# Mutating a minibinder against a RapZ C-terminal domain-containing protein

The target was a RapZ C-terminal domain-containing protein from Corynebacterium.

Target sequence: MITIISIGKKYDQPQPCDIHLDATEWPTPPPGHRKADGRHPAIQTSVLTRNPIIFEHLLLTAQFAQRLAQEQDQVTVVIECSEGIHRSVAGAEALLAYVTELGEEATVFHRDLGRRSA

Starting binder sequence: MLLEIVRRLRRVGRRFVREVQGGDEDAREGVREMTEVMERRYGVKLTDEDIERAKAAARKYRDEPPEVRFALALIHFVAVLLAAINRARRRRRQ

The two are predicted to dock like this:
């Protein structure tokens, strides 16, 4: 089982995990979509496609998570950005899709999505 | 290694994704190119299931705005084919 958790640095510290990704420097969403969150396809496109290294990093992470899942029953991946709304959420949704495509059982939890300041 | 595979699969996927999103259910030219690259470069014979997974990835975003439609479909297409390579490599290790 692979558990993927998106978090914001603005809030509580990251929980213990096997794999940690810092998404703080990933591309920010365009102004017209800031009220959406990282589950929105337009935000996923902005975050994941402007810099192909990010997409490649997520593919490597999925393969590493799959490898760890062969050695242990639970694998926890934390993806962190500043607010935990856009970049880390988009990355976590993409990682969920990629590990699932590799055939792994996985879940995603967006820790700070409901904590957005107005 | 991985970066070169991803870059190559992105190039291959451009035609395939455009054909599928344009309504070509067979995606004949894209399937031919994709199959040739997978066999020649990676020693992988794509199954009918692999090809259908690739088509599903290309269709997933067909109804989205143009700035989303192609880019996300291409990313998911690459993930599908990379998974096929990974499954084939695991089978050879067993």
């Amino acid at each position: 089982m692979i558990t993927i958790i998106s978090i914001g640095k603005k809030y509580d510290q990251p929980q213990p995990c096997d794999i940690h990704l810092d998404a703080t420097e990933w591309p920010t969403p365009p102004p017209g979509h800031r009220k959406a969150d990282g589950r929105h396809p337009a935000i996923q496109t902005s975050v994941l496609t402007r810099n192909p290294i990010i997409f490649e990093h997520l593919l490597l992470t999925a393969q590493f998570a799959q490898r760890l899942a062969q050695e242990q029953d639970q694998v926890t991946v934390v993806i962190e950005c500043s607010e935990g709304i856009h970049r880390s959420v988009a990355g976590a949704e993409a990682l969920l899709a990629y590990v699932t495509e590799l055939g792994e059982e996985a879940t995603v939890f967006h820790r700070d999505l409901g904590r957005r300041s107005a | 290694m991985l970066l070169e595979i991803v870059r190559r699969l992105r190039r291959v996927g451009r035609r395939f994704v455009r054909e599928v999103q344009g309504g070509d259910e067979d995606a004949r030219e894209g399937v031919r190119e994709m199959t040739e690259v997978m066999e020649r470069r990676y020693g992988v014979k794509l199954t009918d299931e692999d090809i259908e997974r690739a088509k599903a990835a290309a269709r997933k975003y067909r109804d989205e705005p143009p700035e989303v439609r192609f880019a996300l479909a291409l990313i998911h297409f690459v993930a599908v084919l990379l998974a096929a390579i990974n499954r084939a490599r695991r089978r050879r290790r067993q």

All structures and effects on binding described here were predicted by computer, not measured.

## Mutant 1: A79V

A79, on the binder's fourth helix, rested against the target's Y98. With valine there, the design was predicted to bind far more weakly, and the starting sequence remained the parent. No reliable pose emerged, so it is only a guess that the branched side chain fitted poorly among its existing neighbours.

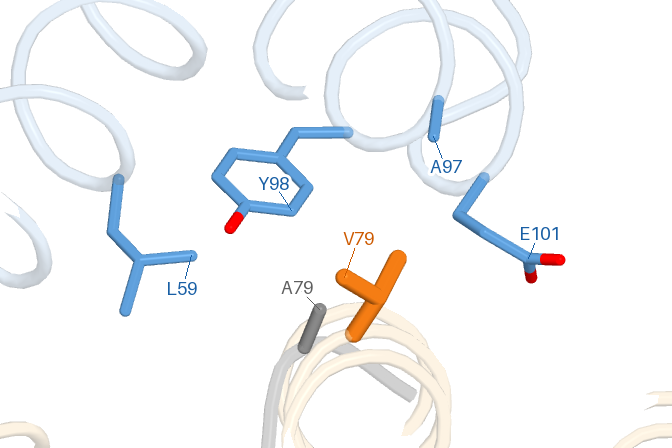
A79V near target L59, A97, Y98 and E101, with the old side chain gray, the new one orange and the target's residues blue. These views use one predicted model apiece and draw its polar contacts as dashes; the text goes by what most predictions agree on, which may be fewer bonds.

## Mutant 2: I75Q+A79V

The same valine was paired with a mutation one turn away at I75, which lay against target L48, T49, F55 and Y98. This pair was predicted to bind far more tightly and became the parent.

Q75 hydrogen-bonded to the backbone of target L48 while still touching F55. V79 met target F55, Y98 and E101, and binder Y61 gained contact with target P41. Only the glutamine distinguished this mutant from mutant 1. Its amide can satisfy a backbone group as isoleucine cannot, and probably anchored the helix where the valine could fit.

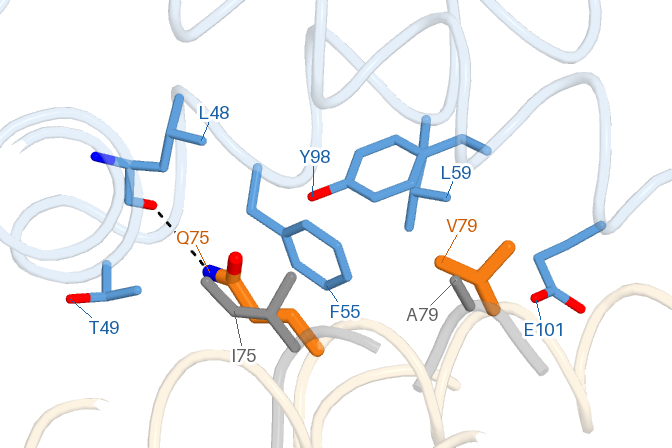
I75Q+A79V with target L48, T49, F55, L59, Y98 and E101.

## Mutant 3: V79A+A83R

V79, in contact with target F55, Y98 and E101, reverted to alanine, while A83, against target E101 and L102, became arginine. Predicted binding was much weaker, and the parent stayed. The complex had no dependable pose. Arginine might have paired with E101, but its bulk, the lost valine packing, or both may have outweighed that.

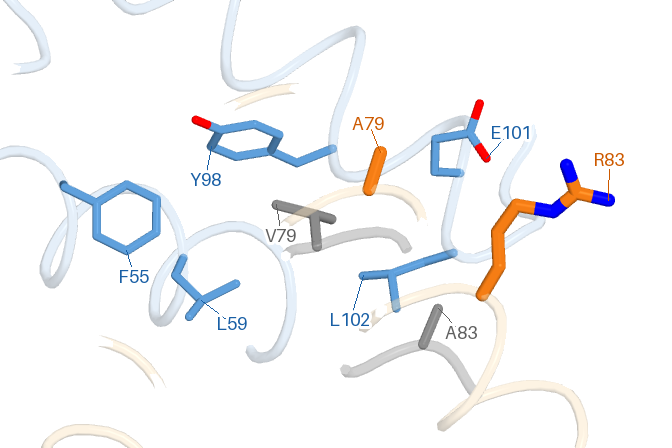
V79A+A83R with target F55, L59, Y98, E101 and L102.

## Mutant 4: L3F+L82I

L3, on the binder's first helix, touched target E56, and L82, on the fourth, touched target L59. The mutant was predicted to bind more tightly, so both mutations were carried forward. F3 and I82 kept the same partners. A subtly better hydrophobic fit is plausible, but the contacts did not explain the gain or assign it to either mutation.

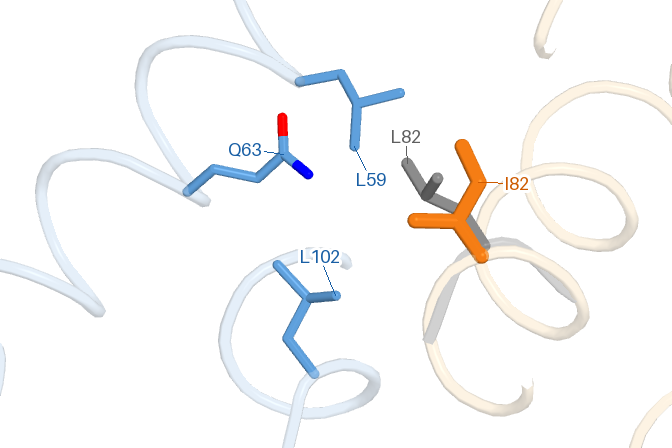
L82I beside target L59, Q63 and L102.

## Mutant 5: F3A

The binder's F3, lying against target E56, was trimmed to alanine. Predicted binding hardly changed, and the parent kept F3. A3 only grazed E56, so the ring apparently contributed little here. That hints that L82I mattered more in mutant 4, although it was never tried alone.

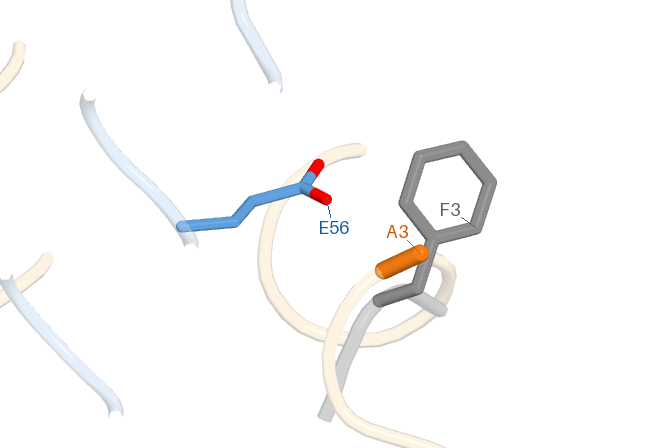
F3A beside target E56.

## Mutant 6: E64L

E64 sat in the loop before the binder's fourth helix and touched target P41. Leucine there was predicted to weaken binding sharply and was discarded. L64 still reached P41, but binder Y61 no longer did. A hydrophobic residue may seem a natural partner for proline, yet this one perhaps rearranged a loop better suited to a polar side chain.

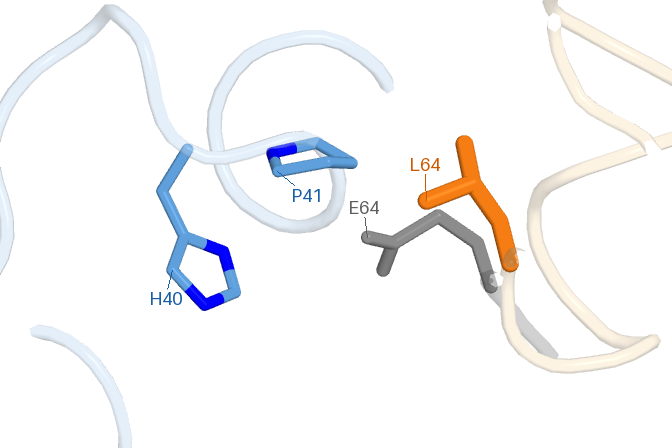
E64L beside target H40 and P41.

## Mutant 7: Q75N+I82A

In the parent, Q75 hydrogen-bonded to the target's L48 backbone and Y98 and touched T49 and F55, while I82 met target L59. Shortening both gave a design predicted to bind far more weakly, which was not kept. It had no credible pose. Asparagine retains the amide but is one carbon shorter and may have fallen short of L48, while alanine offers L59 little surface. Either could have been responsible.

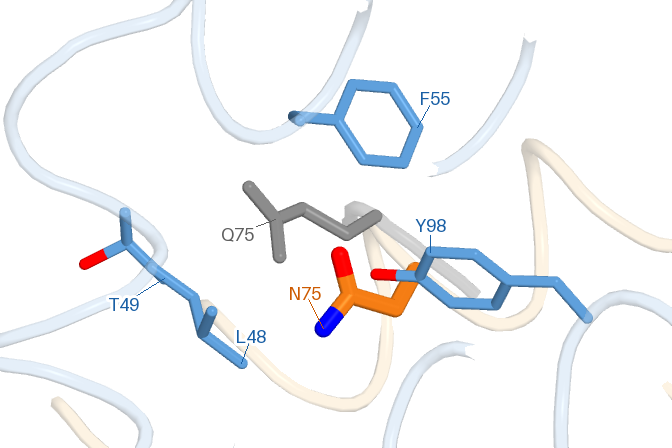
Q75N laid onto the parent's pose, with target L48, T49, F55 and Y98.

## Mutant 8: I82M+A83V

These adjacent binder residues faced the target's L59 (I82) and its E101 and L102 (A83). The prediction was for much weaker binding, leaving the parent in place. M82 only brushed target L59 and Q63, V83 kept alanine's partners, and binder V6 picked up target E56. Flexible methionine may have packed less well, or valine may have crowded a close approach.

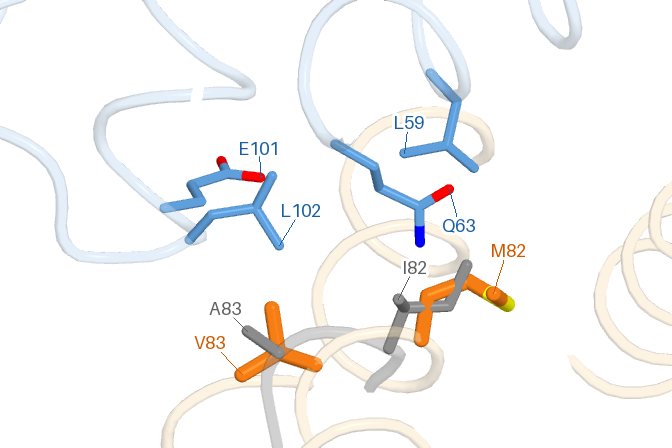
I82M+A83V with target L59, Q63, E101 and L102.

## Mutant 9: Q75I+I82L

Both positions reverted to their starting residues, replacing Q75, hydrogen-bonded to target L48 and Y98, and I82, next to target L59. The mutant was predicted to bind far more weakly and was dropped.

I75 touched target L48, F55 and Y98 without hydrogen bonds, and L82 still met L59. Binder R53 gained a salt bridge to target E101 and binder V68 reached target A42, but binder Y61 and A71 lost target P41 and T49, respectively. Losing the glutamine anchor would fit mutants 1 and 2, though I82L may have shared the cost.

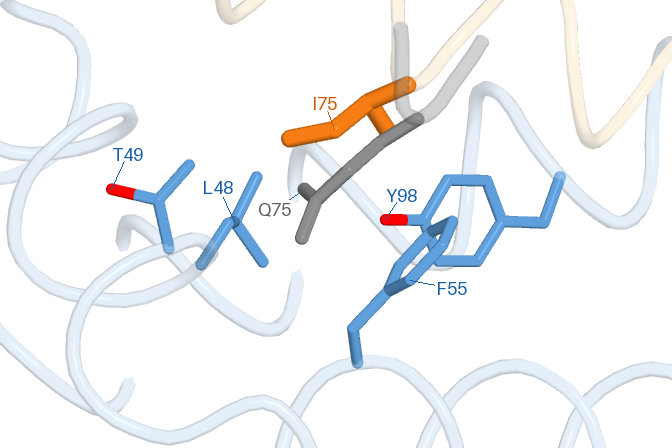
Q75I with target L48, T49, F55 and Y98.

## Mutant 10: A71G

A71, on the binder's fourth helix, pressed against target T49. Removing its methyl group was predicted to tighten binding, and this became the parent. G71 scarcely touched T49, but binder V68 gained contact with target A42 and a backbone hydrogen bond to target T45. Glycine usually destabilizes a helix, but here it probably let this stretch settle closer to the target.

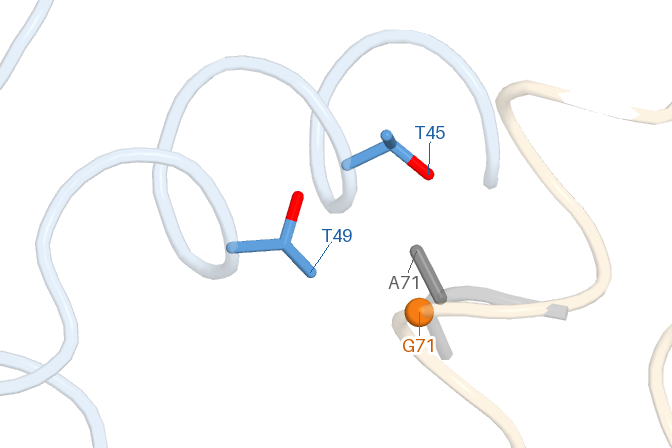
A71G beside target T45 and T49.

## Mutant 11: A83S

The binder's A83, tucked against target E101 and L102, acquired a hydroxyl group. Far weaker binding was predicted, so alanine stayed. No trustworthy pose was found. Serine is barely larger, which suggests that polarity beside L102, or a lower tendency to form helix, was the problem.

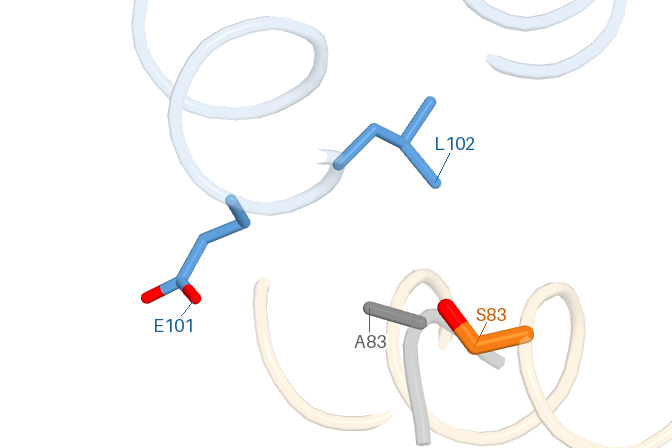
A83S beside target E101 and L102.

## Mutant 12: E64L+Q75I

E64 touched target P41, and Q75 bonded to the target's L48 backbone and touched F55. With both made hydrophobic, the design was predicted to bind much more weakly and was set aside. L64 kept P41, I75 lay against target L48, F55 and Y98, and binder L72 lost target T49. Both substitutions had looked unfavorable earlier, and the added nonpolar contact seemingly could not replace the hydrogen bond.

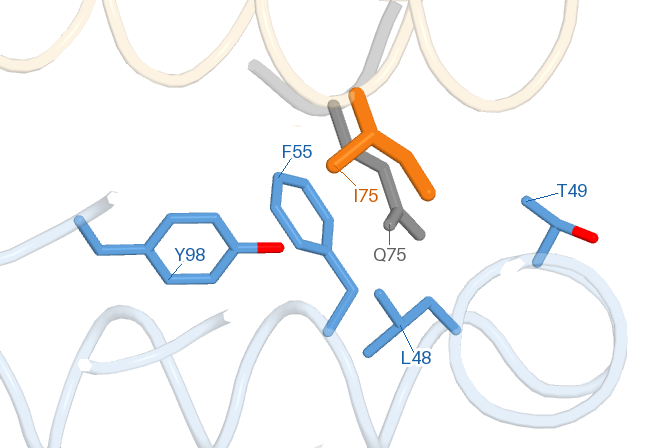
Q75I among target L48, T49, F55 and Y98.

## Mutant 13: F3E

In this parent, F3 touched both E56 and L60 of the target. Glutamate was predicted to weaken binding greatly and was not adopted. E3 made no lasting contact, the pose shifted, and the binder lost V68's hydrogen bond to target T45 and V80's contact with target E101. Since alanine had been tolerated, repulsion from E56 is a likelier cause than the missing ring.

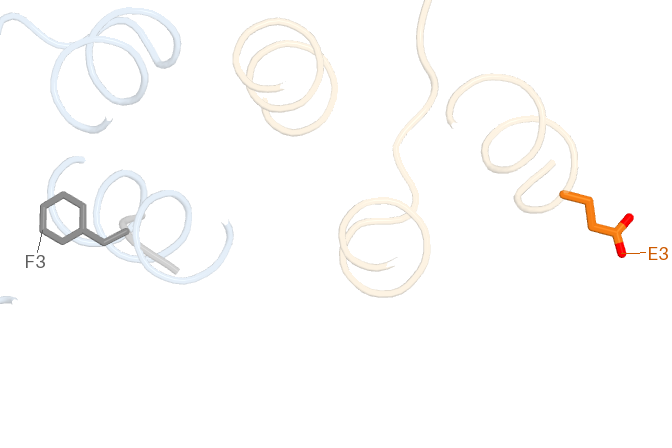
F3E with the old binder laid onto the new pose, where no target residue is close enough to be drawn.

## Mutant 14: F3M+V79L

Methionine replaced F3, beside target E56 and L60, and leucine replaced V79, against target F55, Y98 and E101. The parent was retained, as this pair was predicted to bind far more weakly. No convincing pose resulted. Leucine may have overfilled the space at 79, but its effect could not be separated from methionine's.

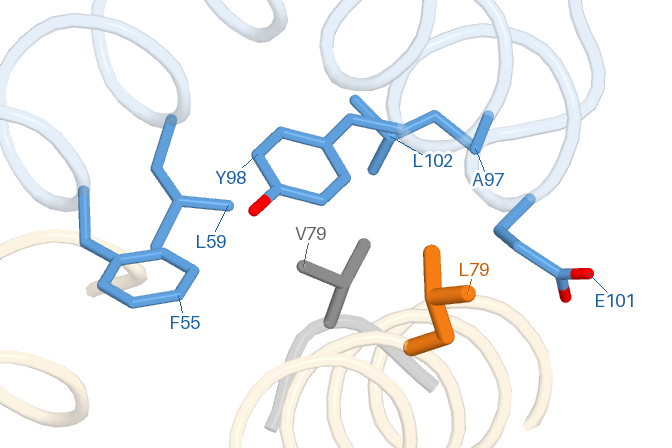
V79L with target F55, L59, A97, Y98, E101 and L102.

## Mutant 15: F3L+Y61R

F3, against target E56 and L60, reverted to leucine, and Y61, on the binder's third helix against target P41, became arginine. Predicted binding fell steeply, and neither mutation was kept. The pose was too uncertain to interpret. Leucine had served at position 3 in earlier parents, so suspicion falls on losing the tyrosine, whose ring suits packing against proline.

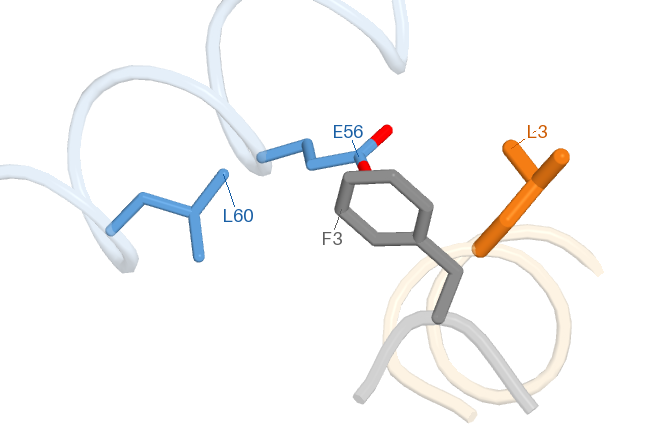
F3L beside target E56 and L60.

## Mutant 16: E64D+V78Q

E64 contacted target P41, and V78, on the binder's fourth helix, contacted target F55. This mutant was predicted to bind more weakly, a plain rather than drastic loss, and the parent stood. Both new residues kept their partners, so the contacts left the result unexplained. Aspartate's shorter reach or a polar amide against F55 could have contributed.

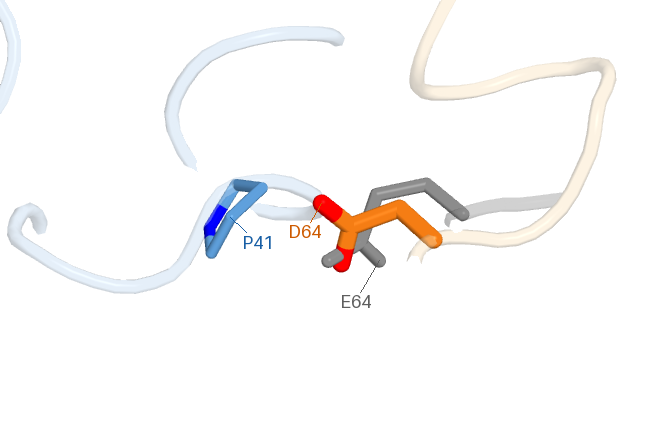
E64D beside target P41.

## The final design

Mutant 10 was the best overall. It carried L3F+A71G+I75Q+A79V+L82I and was predicted to bind far more tightly than the starting design, with a confidently modelled interface.

Final binder sequence: MLFEIVRRLRRVGRRFVREVQGGDEDAREGVREMTEVMERRYGVKLTDEDIERAKAAARKYRDEPPEVRFGLALQHFVVVLIAAINRARRRRRQ

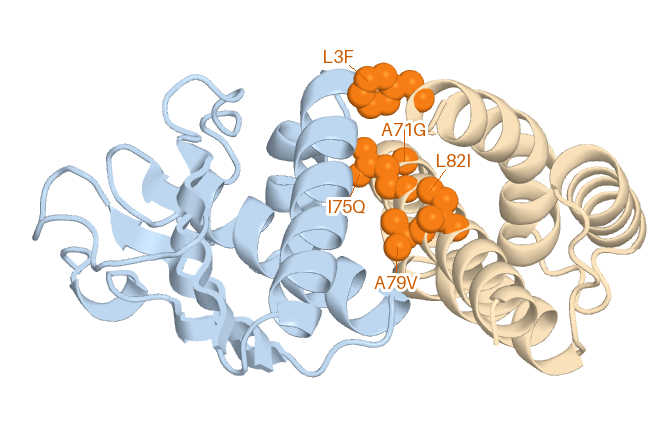
The final complex, with the target pale blue, the binder pale orange and the side chains that differ from the start as orange spheres.

## What this target wants from a binder

The predictions favor an interface carried by the binder's fourth helix, with glutamine at 75 bonding to the target's L48 backbone. Alongside that glutamine, they favor valine at 79 against target F55, Y98 and E101, glycine at 71 near target T49, and alanine at 83 against target E101 and L102. Valine at 78 and isoleucine at 82 rest on weaker evidence from paired mutations, and I82 had no clear contact in the final model.

Around target P41, the predictions favor keeping binder Y61 and E64. Binder V68 and L72 packed nearby, H76 and V80 met target E101, and L2 and V6 met target L60 and F55, respectively, but none of these was varied. Position 3 accepted phenylalanine or alanine.

The clearest predicted liabilities were glutamate at 3, leucine at 64, serine at 83, and isoleucine at 75 combined with valine at 79. Asparagine at 75, leucine at 79 and larger residues at 83 also warrant caution, though each was tried only with a second mutation.